The target is a bacterial antibiotic biosynthesis monooxygenase.

Target sequence: MAFALIARWVARDGEQEAVLAALGALAEPSRAEPGCLQWEAHRDLDDHRAFVLYERYRDREAYEAHLASAHFERYARGDALDRLERRERQMLEPLGL

Starting antibody Fv, with heavy (HC) and light (LC) chains each numbered sequentially: VH: EVQLVQSGAEVKKPGASVKVSCKASGYTFTGFRLHWVRQAPGQGLEWIGYINTVSGKPTYRRKFQGRVTMTADTSTSTVYMELSSLRSEDTAVYYCARLPSPDFDDPDNSYWGQGTLVTVSS VL: DVQVTQSPSSLSASVGDRVTITCRSSQSLYYSNGKNYLSWYLHKPGKAPQLLIYEGSKRASGVPDRFSGSGSGTDFTLTISSLQPEDFATYYCQQDLRRVYTFGQGTKVEIK

The predicted pose of the binder on its target:
């Protein structure tokens, strides 16, 4: 059963371009994961420091594999996450409508 | 089981340096930051800083900036805290810890080393 | 840095008493993400600290129901609904707004 989430990453003042660059480095490797069905990043039109990600995975195990990946380690935990003022995630069950 | 095992007690003279180690096991070392916290005799807990175990970049409390150095060795799952120019008021039990953080959705619990007594005396 | 101050510094209580400890922050710990950046710890002599409450009101895994956290912004309360013999300890609030952690000075709960 597919597993989805919406993530919101709010950069600290002056860090938003570095966060954008890290999101750019994450995009292709994340989409290439066997269990990643969709990975899309967006900038909030009302707050240029804020980014919104929609992610969809084959199941929860596939999401855990994403979190354990070398690219998440390098570009998120080792870079972007330390540049954020705030990070939020909302876990979702796709309804198939 | 998450474990943090620290190096043994140290006795130092004023002006010397001390380096305390903290070996982590039971979890993915690079998945979490590690913090250092101390408690001097008769005093409360005092946060020193944390280290990002992926980048090796520390964040220090301003009071300790310039005297503390934190490093991480991913090959041994070990972090180190070195405190220089020791004074008698640096006498304390030093803890390494994995602490929760709302920003990173770290675990809903904390894990602490056993503590390392550092005594600074003439 | 954000300062947190506890009240009282110490108190004496009996087993079965309801105990409240307050923590006041020099600036709001409630952020626009809906979270309070405040935790409560228990610390006994000779042992490492133990997390009780995180995000202002969430109970850490394995912590008994008698411990609860409440409040938001600058004023927070830890409540022990019925004090047990193992609860005689020193309690600390701790904030981590902006990734700089500070602990309160502690509240010692002693047997009466």
């Amino acid at each position: 059963m597919a597993f989805a989430l919406i993530a919101r990453w709010v950069a600290r003042d002056g860090e938003q371009e570095a966060v954008l660059a890290a999101l750019g480095a994450l995009a292709e490797p994340s989409r290439a994961e066997p269990g990643c069905l969709q990975w899309e990043a967006h900038r909030d039109l009302d707050d240029h420091r804020a980014f919104v990600l929609y992610e969809r995975y084959r199941d929860r195990e596939a999401y855990e594999a994403h979190l354990a990946s070398a690219h998440f380690e390098r570009y998120a935990r080792g870079d972007a996450l330390d540049r954020l003022e705030r990070r939020e995630r909302q876990m979702l069950e796709p309804l198939g409508l | 089981e998450v474990q943090l095992v620290q190096s043994g007690a140290e006795v130092k003279k004023p002006g010397a340096s001390v380096k305390v180690s903290c070996k982590a096991s039971g979890y993915t070392f690079t998945g979490f930051r590690l913090h250092w916290v101390r408690q001097a005799p008769g005093q409360g807990l005092e946060w020193i800083g944390y280290i990002n175990t992926v980048s090796g970049k520390p964040t220090y409390r301003r009071k300790f900036q310039g005297r503390v150095t934190m490093t991480a060795d991913t090959s041994t799952s070990t972090v180190y805290m070195e405190l220089s120019s020791l004074r008698s008021e640096d006498t304390a039990v030093y803890y390494c810890a994995r602490l929760p953080s709302p920003d990173f959705d770290d675990p809903d619990n904390s894990y602490w080393g056993q503590g390392t007594l550092v005594t600074v005396s003439s | 840095d954000v300062q947190v101050t506890q009240s009282p510094s110490s108190l004496s209580a009996s087993v079965g008493d309801r105990v409240t400890i307050t923590c006041r922050s020099s600036q709001s710990l409630y952020y626009s993400n809906g979270k309070n950046y405040l935790s409560w710890y228990l610390h006994k002599p000779g042992k490492a600290p133990q997390l009780l409450i995180y995000e202002g009101s969430k109970r850490a895994s394995g912590v008994p129901d008698r411990f609860s956290g409440s409040g938001s912004g600058t004023d927070f309360t830890l409540t022990i609904s019925s004090l047990q013999p193992e609860d005689f300890a020193t309690y600390y609030c701790q904030q981590d707004l902006r990734r700089v952690y500070t602990f309160g000075q502690g509240t010692k709960v002693e047997i009466k």

All structures and effects described here are computed, not measured experimentally.

What happens with HC V54P and LC S32D? In the starting design, the first reference, HC Val54 rests against target Glu73, Arg77 and Gly78, while LC Ser32 hydrogen-bonds to target Arg86.

Predicted binding is weaker. The binder shifts, the proline touches only Gly78, and the aspartate lies near target Glu88. Lost helix packing and charge repulsion may both contribute.

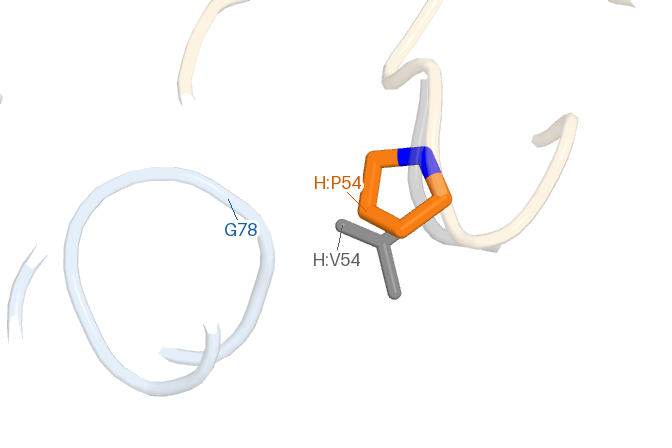
HC V54P near target Gly78, with the old binder overlaid on the new pose (old side chain gray, new orange, target blue). These views use one predicted model apiece and draw its polar contacts as dashes; some don't hold up in repeat predictions, and the text doesn't count them.

How do LC L97Y and R98S in CDR-L3 fare? LC Leu97 has no stable contact, and LC Arg98 forms a salt bridge with target Glu85.

This design ranks higher and becomes the reference. LC Tyr97 lies against target Arg86 and makes a backbone hydrogen bond to it. That may outweigh losing both the Glu85 bridge and one between HC Asp105 and target Arg89, though neither mutation is tested alone.

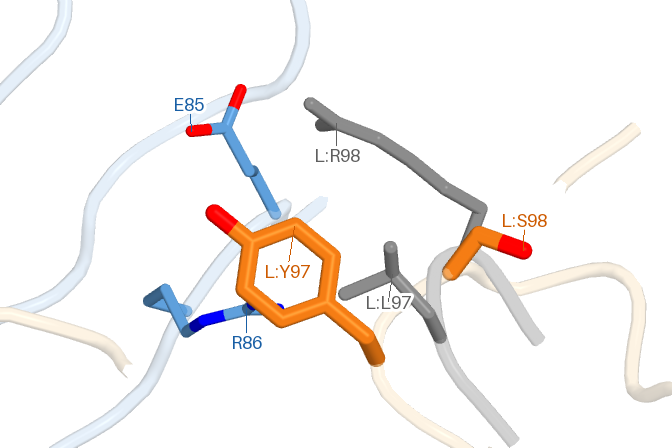
LC L97Y and R98S with target Glu85 and Arg86.

What follows from HC V54S and LC N33T? HC Val54 covers target Glu73, Arg77 and Gly78, and LC Asn33 touches target Glu88.

The pair is computed to be unfavorable. The serine hydrogen-bonds to the Glu73 backbone and the threonine to Glu88, but the serine packs only against Arg77. New polar bonds may not repay the lost nonpolar coverage.

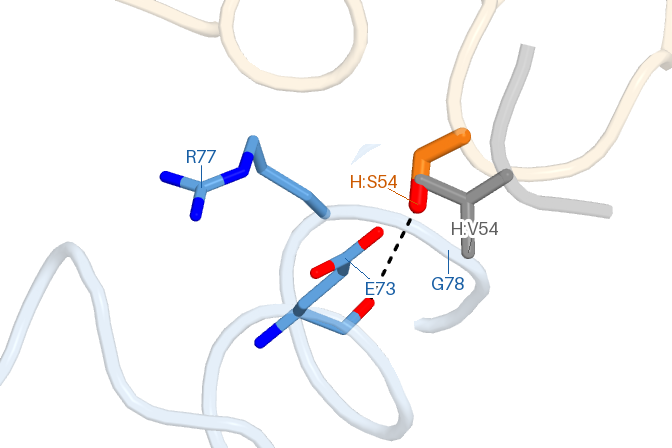
HC V54S with target Glu73, Arg77 and Gly78.

LC Tyr31 and LC Tyr97 both lie against target Arg86, so what do LC Y31Q and Y97D do?

Predicted binding is much weaker. The glutamine still reaches Arg86, but the aspartate makes no lasting contact despite its complementary charge. Aromatic rings may suit this arginine's flat guanidinium group better.

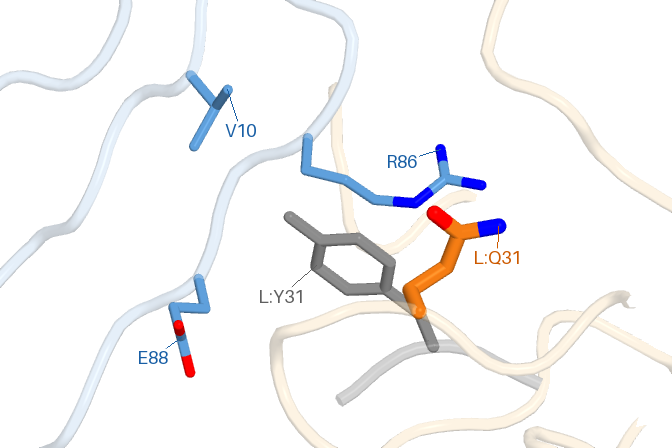
LC Y31Q with target Val10, Arg86 and Glu88.

What about HC R33M with LC Y31F? HC Arg33 forms a salt bridge with target Asp82, and LC Tyr31 contacts target Arg86.

The design ranks far lower. No reliable binding arrangement emerges, so contacts cannot show whether the missing charge or the missing hydroxyl matters more.

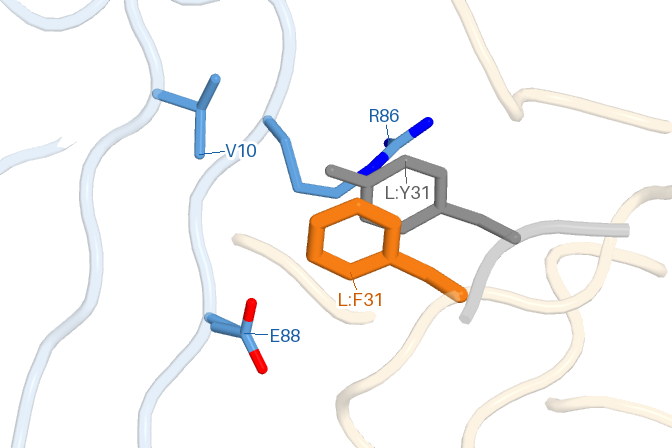
LC Y31F with target Val10, Arg86 and Glu88.

How does the complex respond to HC G31D and LC Y37W? HC Gly31 grazes target Arg77, and LC Tyr37 leans on target Arg86.

The change is computed to be strongly unfavorable. The aspartate forms a salt bridge with Arg77 and the tryptophan still touches Arg86, but the binder moves and LC Tyr97 loses its backbone hydrogen bond. Added bulk at either site may disturb the fit.

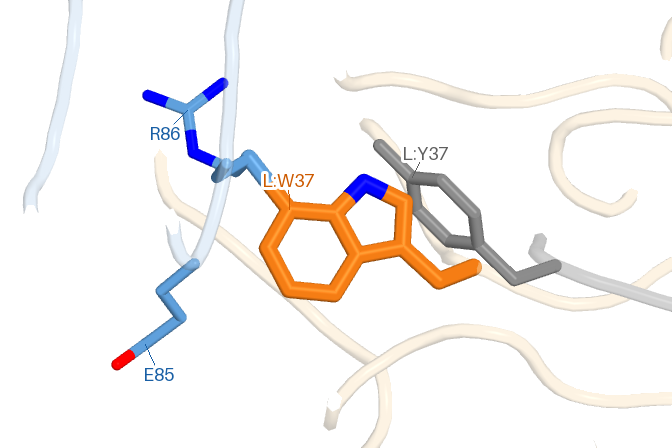
LC Y37W with target Glu85 and Arg86.

What results from HC V54Y and LC Y31E? The valine sits on target Glu73, Arg77 and Gly78, and LC Tyr31 on target Arg86.

Predicted binding weakens sharply. HC Tyr54 hydrogen-bonds to target Arg74, while LC Glu31 keeps the Arg86 contact but lies near target Glu88. The binder shifts and loses backbone hydrogen bonds to Arg77 and Arg86, plausibly through crowding and repulsion.

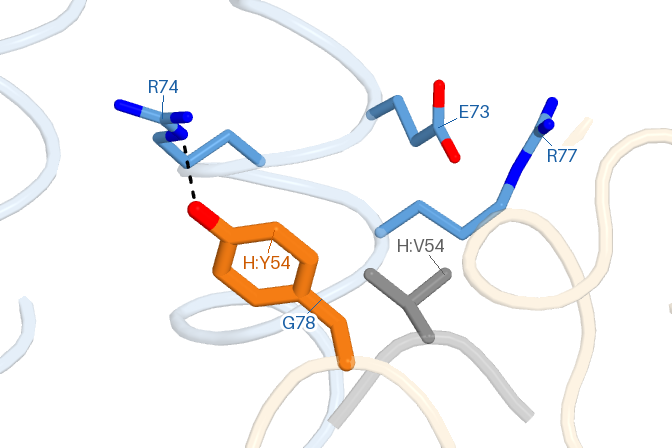
HC V54Y with target Glu73, Arg74, Arg77 and Gly78.

Where do HC T30L and G31A in CDR-H1 rank? HC Thr30 has a hydrogen bond to target Glu73 and a backbone one to target Arg77, which HC Gly31 brushes.

They rank lower than the reference. The leucine touches Glu73 but makes neither bond, and the alanine adds little contact. Losing those bonds is the likely cost.

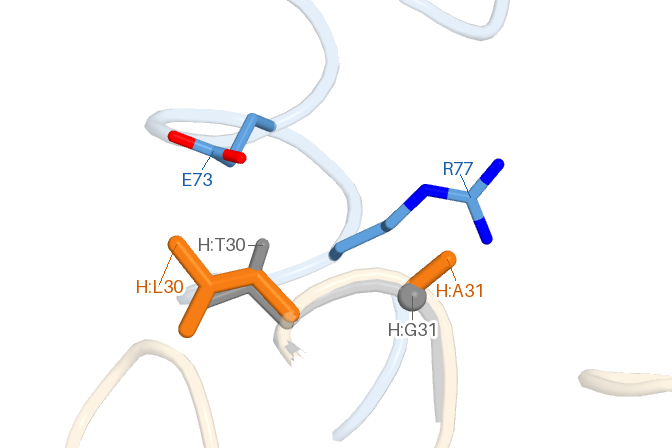
HC T30L and G31A with target Glu73 and Arg77.

What do HC V54I and LC Y97F change? HC Val54 contacts target Glu73, Arg77 and Gly78, and LC Tyr97 holds target Arg86 through packing and a backbone hydrogen bond.

Binding is predicted to be weaker. Both replacements keep these contacts, although HC Phe104 leaves target Leu84. The contacts offer no clear explanation.

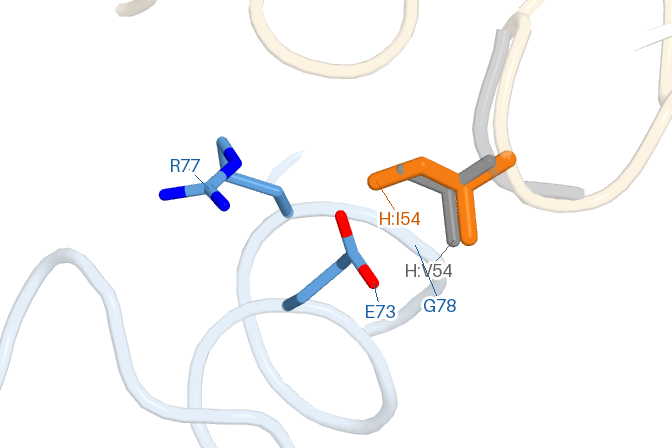
HC V54I with target Glu73, Arg77 and Gly78.

How do HC S55T and LC Y97E compare with the reference? HC Ser55 just reaches target Gly78, while LC Tyr97 engages target Arg86.

They rank far lower. The threonine settles against Gly78, but the glutamate finds no stable partner, and HC Tyr50 loses its hydrogen bond to target Asp82. As with aspartate, an acid at LC position 97 may be poorly tolerated.

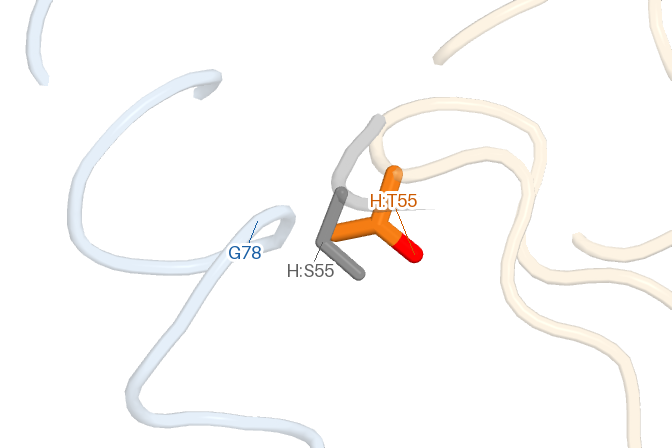
HC S55T with target Gly78.

What is the effect of HC D103L and LC S32L? HC Asp103 in CDR-H3 lies against target Arg86 and Arg87, and LC Ser32 now has no consistent contact.

Predicted binding is stronger, and this design becomes the reference. HC Leu103 keeps both arginine contacts, reaches target Leu84 and adds a backbone hydrogen bond to Arg87. HC Phe104 trades Leu84 for target Arg77 and Asp82, while HC Arg33 loses its salt bridge. LC Leu32 only skims target Arg8 and Glu88, so better CDR-H3 packing is the likelier cause, though it is not isolated.

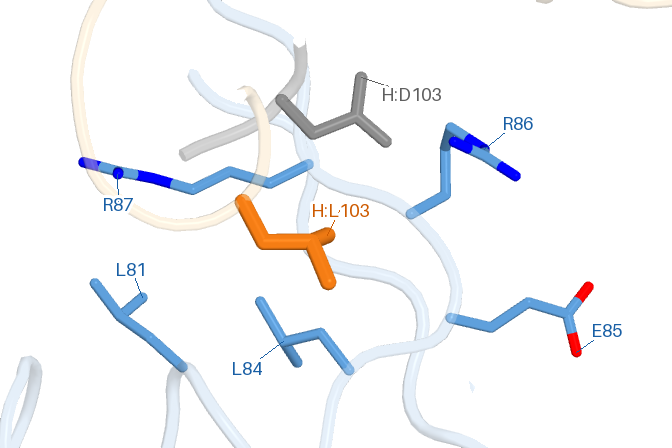
HC D103L with target Leu81, Leu84, Glu85, Arg86 and Arg87.

What comes of HC K57R and LC Y31S? HC Lys57 has no regular partner, and LC Tyr31 now spans target Arg86 and Glu88.

The combination is computed to be unfavorable. In a shifted pose, HC Arg57 forms a salt bridge with target Glu15 but approaches target Arg12 and Arg83, and the serine hardly reaches Glu88. Repulsion and lost aromatic packing are both plausible causes.

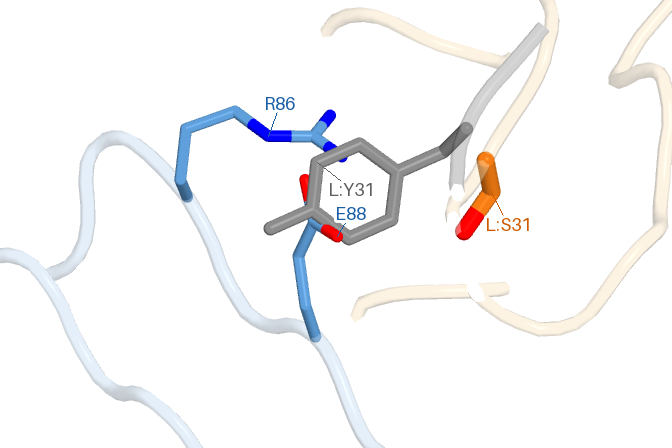
LC Y31S with target Arg86 and Glu88, the old binder overlaid on the new pose.

And if HC K57R accompanies HC F104Q? The lysine is unengaged, whereas HC Phe104 contacts target Arg77, Leu81 and Asp82 and makes a backbone hydrogen bond to target Arg87.

This design ranks lower. The glutamine makes only glancing contacts, and HC Arg57 again lies near target Arg83. A flexible polar side chain probably cannot replace the ring's broad surface.

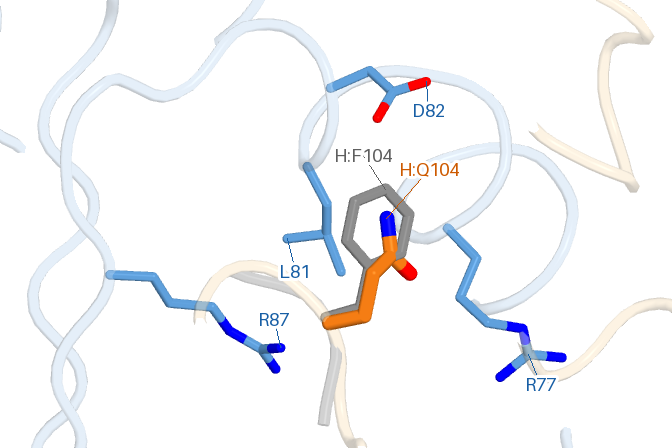
HC F104Q with target Arg77, Leu81, Asp82 and Arg87.

Neither HC Lys57 nor HC Pro107 consistently touches the target, so how do HC K57R and P107I fare?

Weaker binding is predicted. The isoleucine remains unengaged, and the arginine sits near target Arg83. Repulsion could again contribute, as could a less rigid CDR-H3 without its proline.

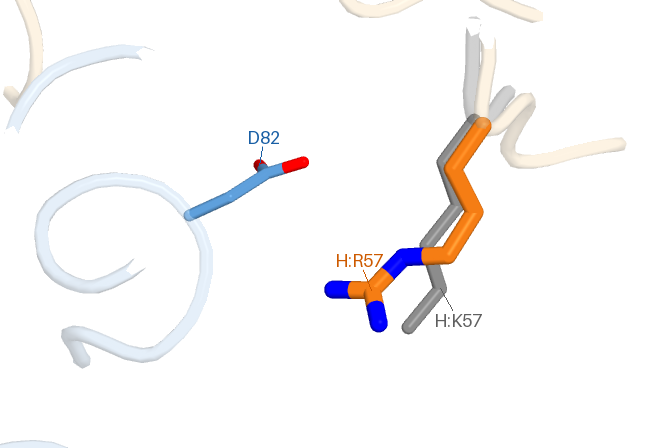
HC K57R with target Asp82.

What do LC Y37L and Y97S bring? LC Tyr37 now hydrogen-bonds to target Glu88, and LC Tyr97 still holds target Arg86.

Predicted binding is essentially unchanged, and the reference stays. Neither new residue keeps a stable contact, but others may compensate: LC Leu32 meets Arg86, LC Tyr31 hydrogen-bonds to the target Arg87 backbone, and HC Arg33 regains its bridge to target Asp82.

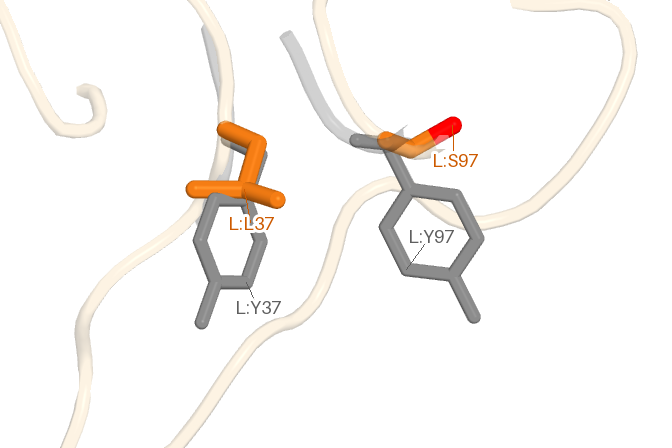
LC Y37L and Y97S, with the old binder overlaid on the new pose and no target residue close enough to draw.

Where do HC F104Y and LC Y31Q leave the design? HC Phe104 rests on target Arg77, Leu81 and Asp82, and LC Tyr31 on target Arg86 and Glu88.

It ranks lower. The new tyrosine hydrogen-bonds to Asp82 and the glutamine to Arg86, but packing against Leu81 and Glu88 disappears, along with several existing hydrogen bonds. The new polar groups seem to displace more than they add.

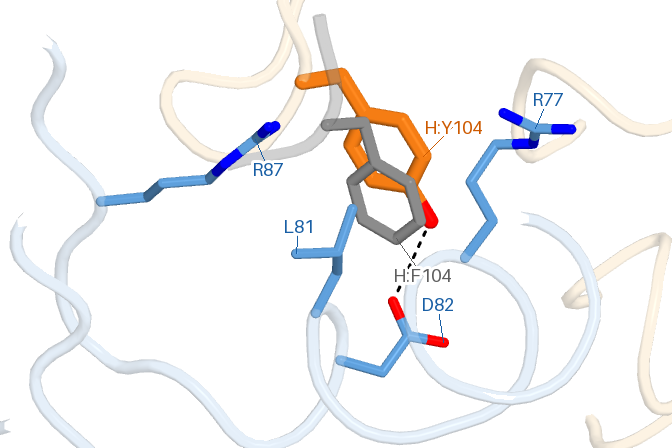
HC F104Y with target Arg77, Leu81, Asp82 and Arg87.

What happens when HC K57R joins LC G56A in CDR-L2? Neither original residue has a lasting target contact.

The pair is computed to be strongly unfavorable. The alanine stays unengaged, HC Arg57 lies near target Arg83, and HC Thr30, LC Tyr37 and LC Tyr97 each lose a hydrogen bond. Repulsion fits the other HC K57R designs, but does not by itself explain the size of this drop.

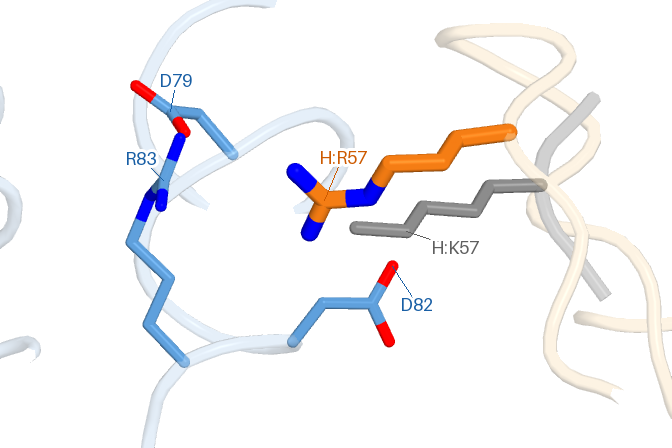
HC K57R with target Asp79, Asp82 and Arg83.

The best design carries HC D103L with LC S32L, L97Y and R98S. It ranks far higher than the start, and its interface is predicted with confidence.

Final sequence: VH: EVQLVQSGAEVKKPGASVKVSCKASGYTFTGFRLHWVRQAPGQGLEWIGYINTVSGKPTYRRKFQGRVTMTADTSTSTVYMELSSLRSEDTAVYYCARLPSPLFDDPDNSYWGQGTLVTVSS VL: DVQVTQSPSSLSASVGDRVTITCRSSQSLYYLNGKNYLSWYLHKPGKAPQLLIYEGSKRASGVPDRFSGSGSGTDFTLTISSLQPEDFATYYCQQDYSRVYTFGQGTKVEIK

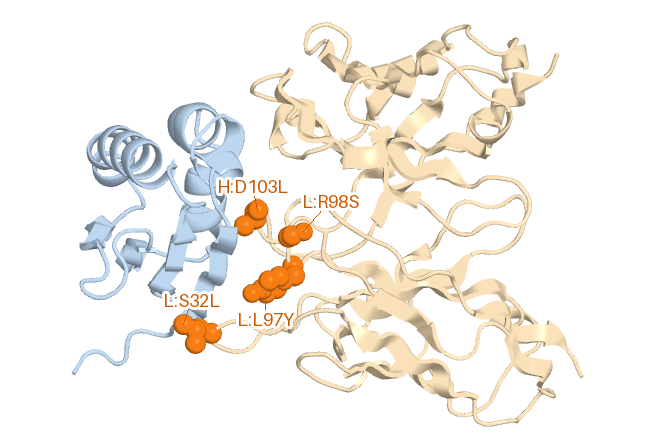
The final complex, with the target pale blue, the binder pale orange and the mutated side chains as orange spheres.

The predictions favor nonpolar and aromatic packing against this highly charged site. HC Leu103 covers target Leu84, Arg86 and Arg87, and HC Phe104 covers target Arg77, Leu81 and Asp82. The helical surface also suits a compact valine at HC position 54 and hydrogen bonds from HC Thr30, Tyr50 and Asn52. Along the target strand, HC Asp106 pairs with Arg89, while LC Tyr31, Tyr37 and Tyr97 between them engage target Arg86 and Glu88. The latter two tyrosines appear replaceable when neighbors compensate.

Every design replacing HC Val54 or LC Tyr31 ranks lower, although paired mutations leave individual blame uncertain. The predictions also disfavor arginine at HC position 57, acids at LC positions 31, 32 and 97, and trading established packing for an extra hydrogen bond.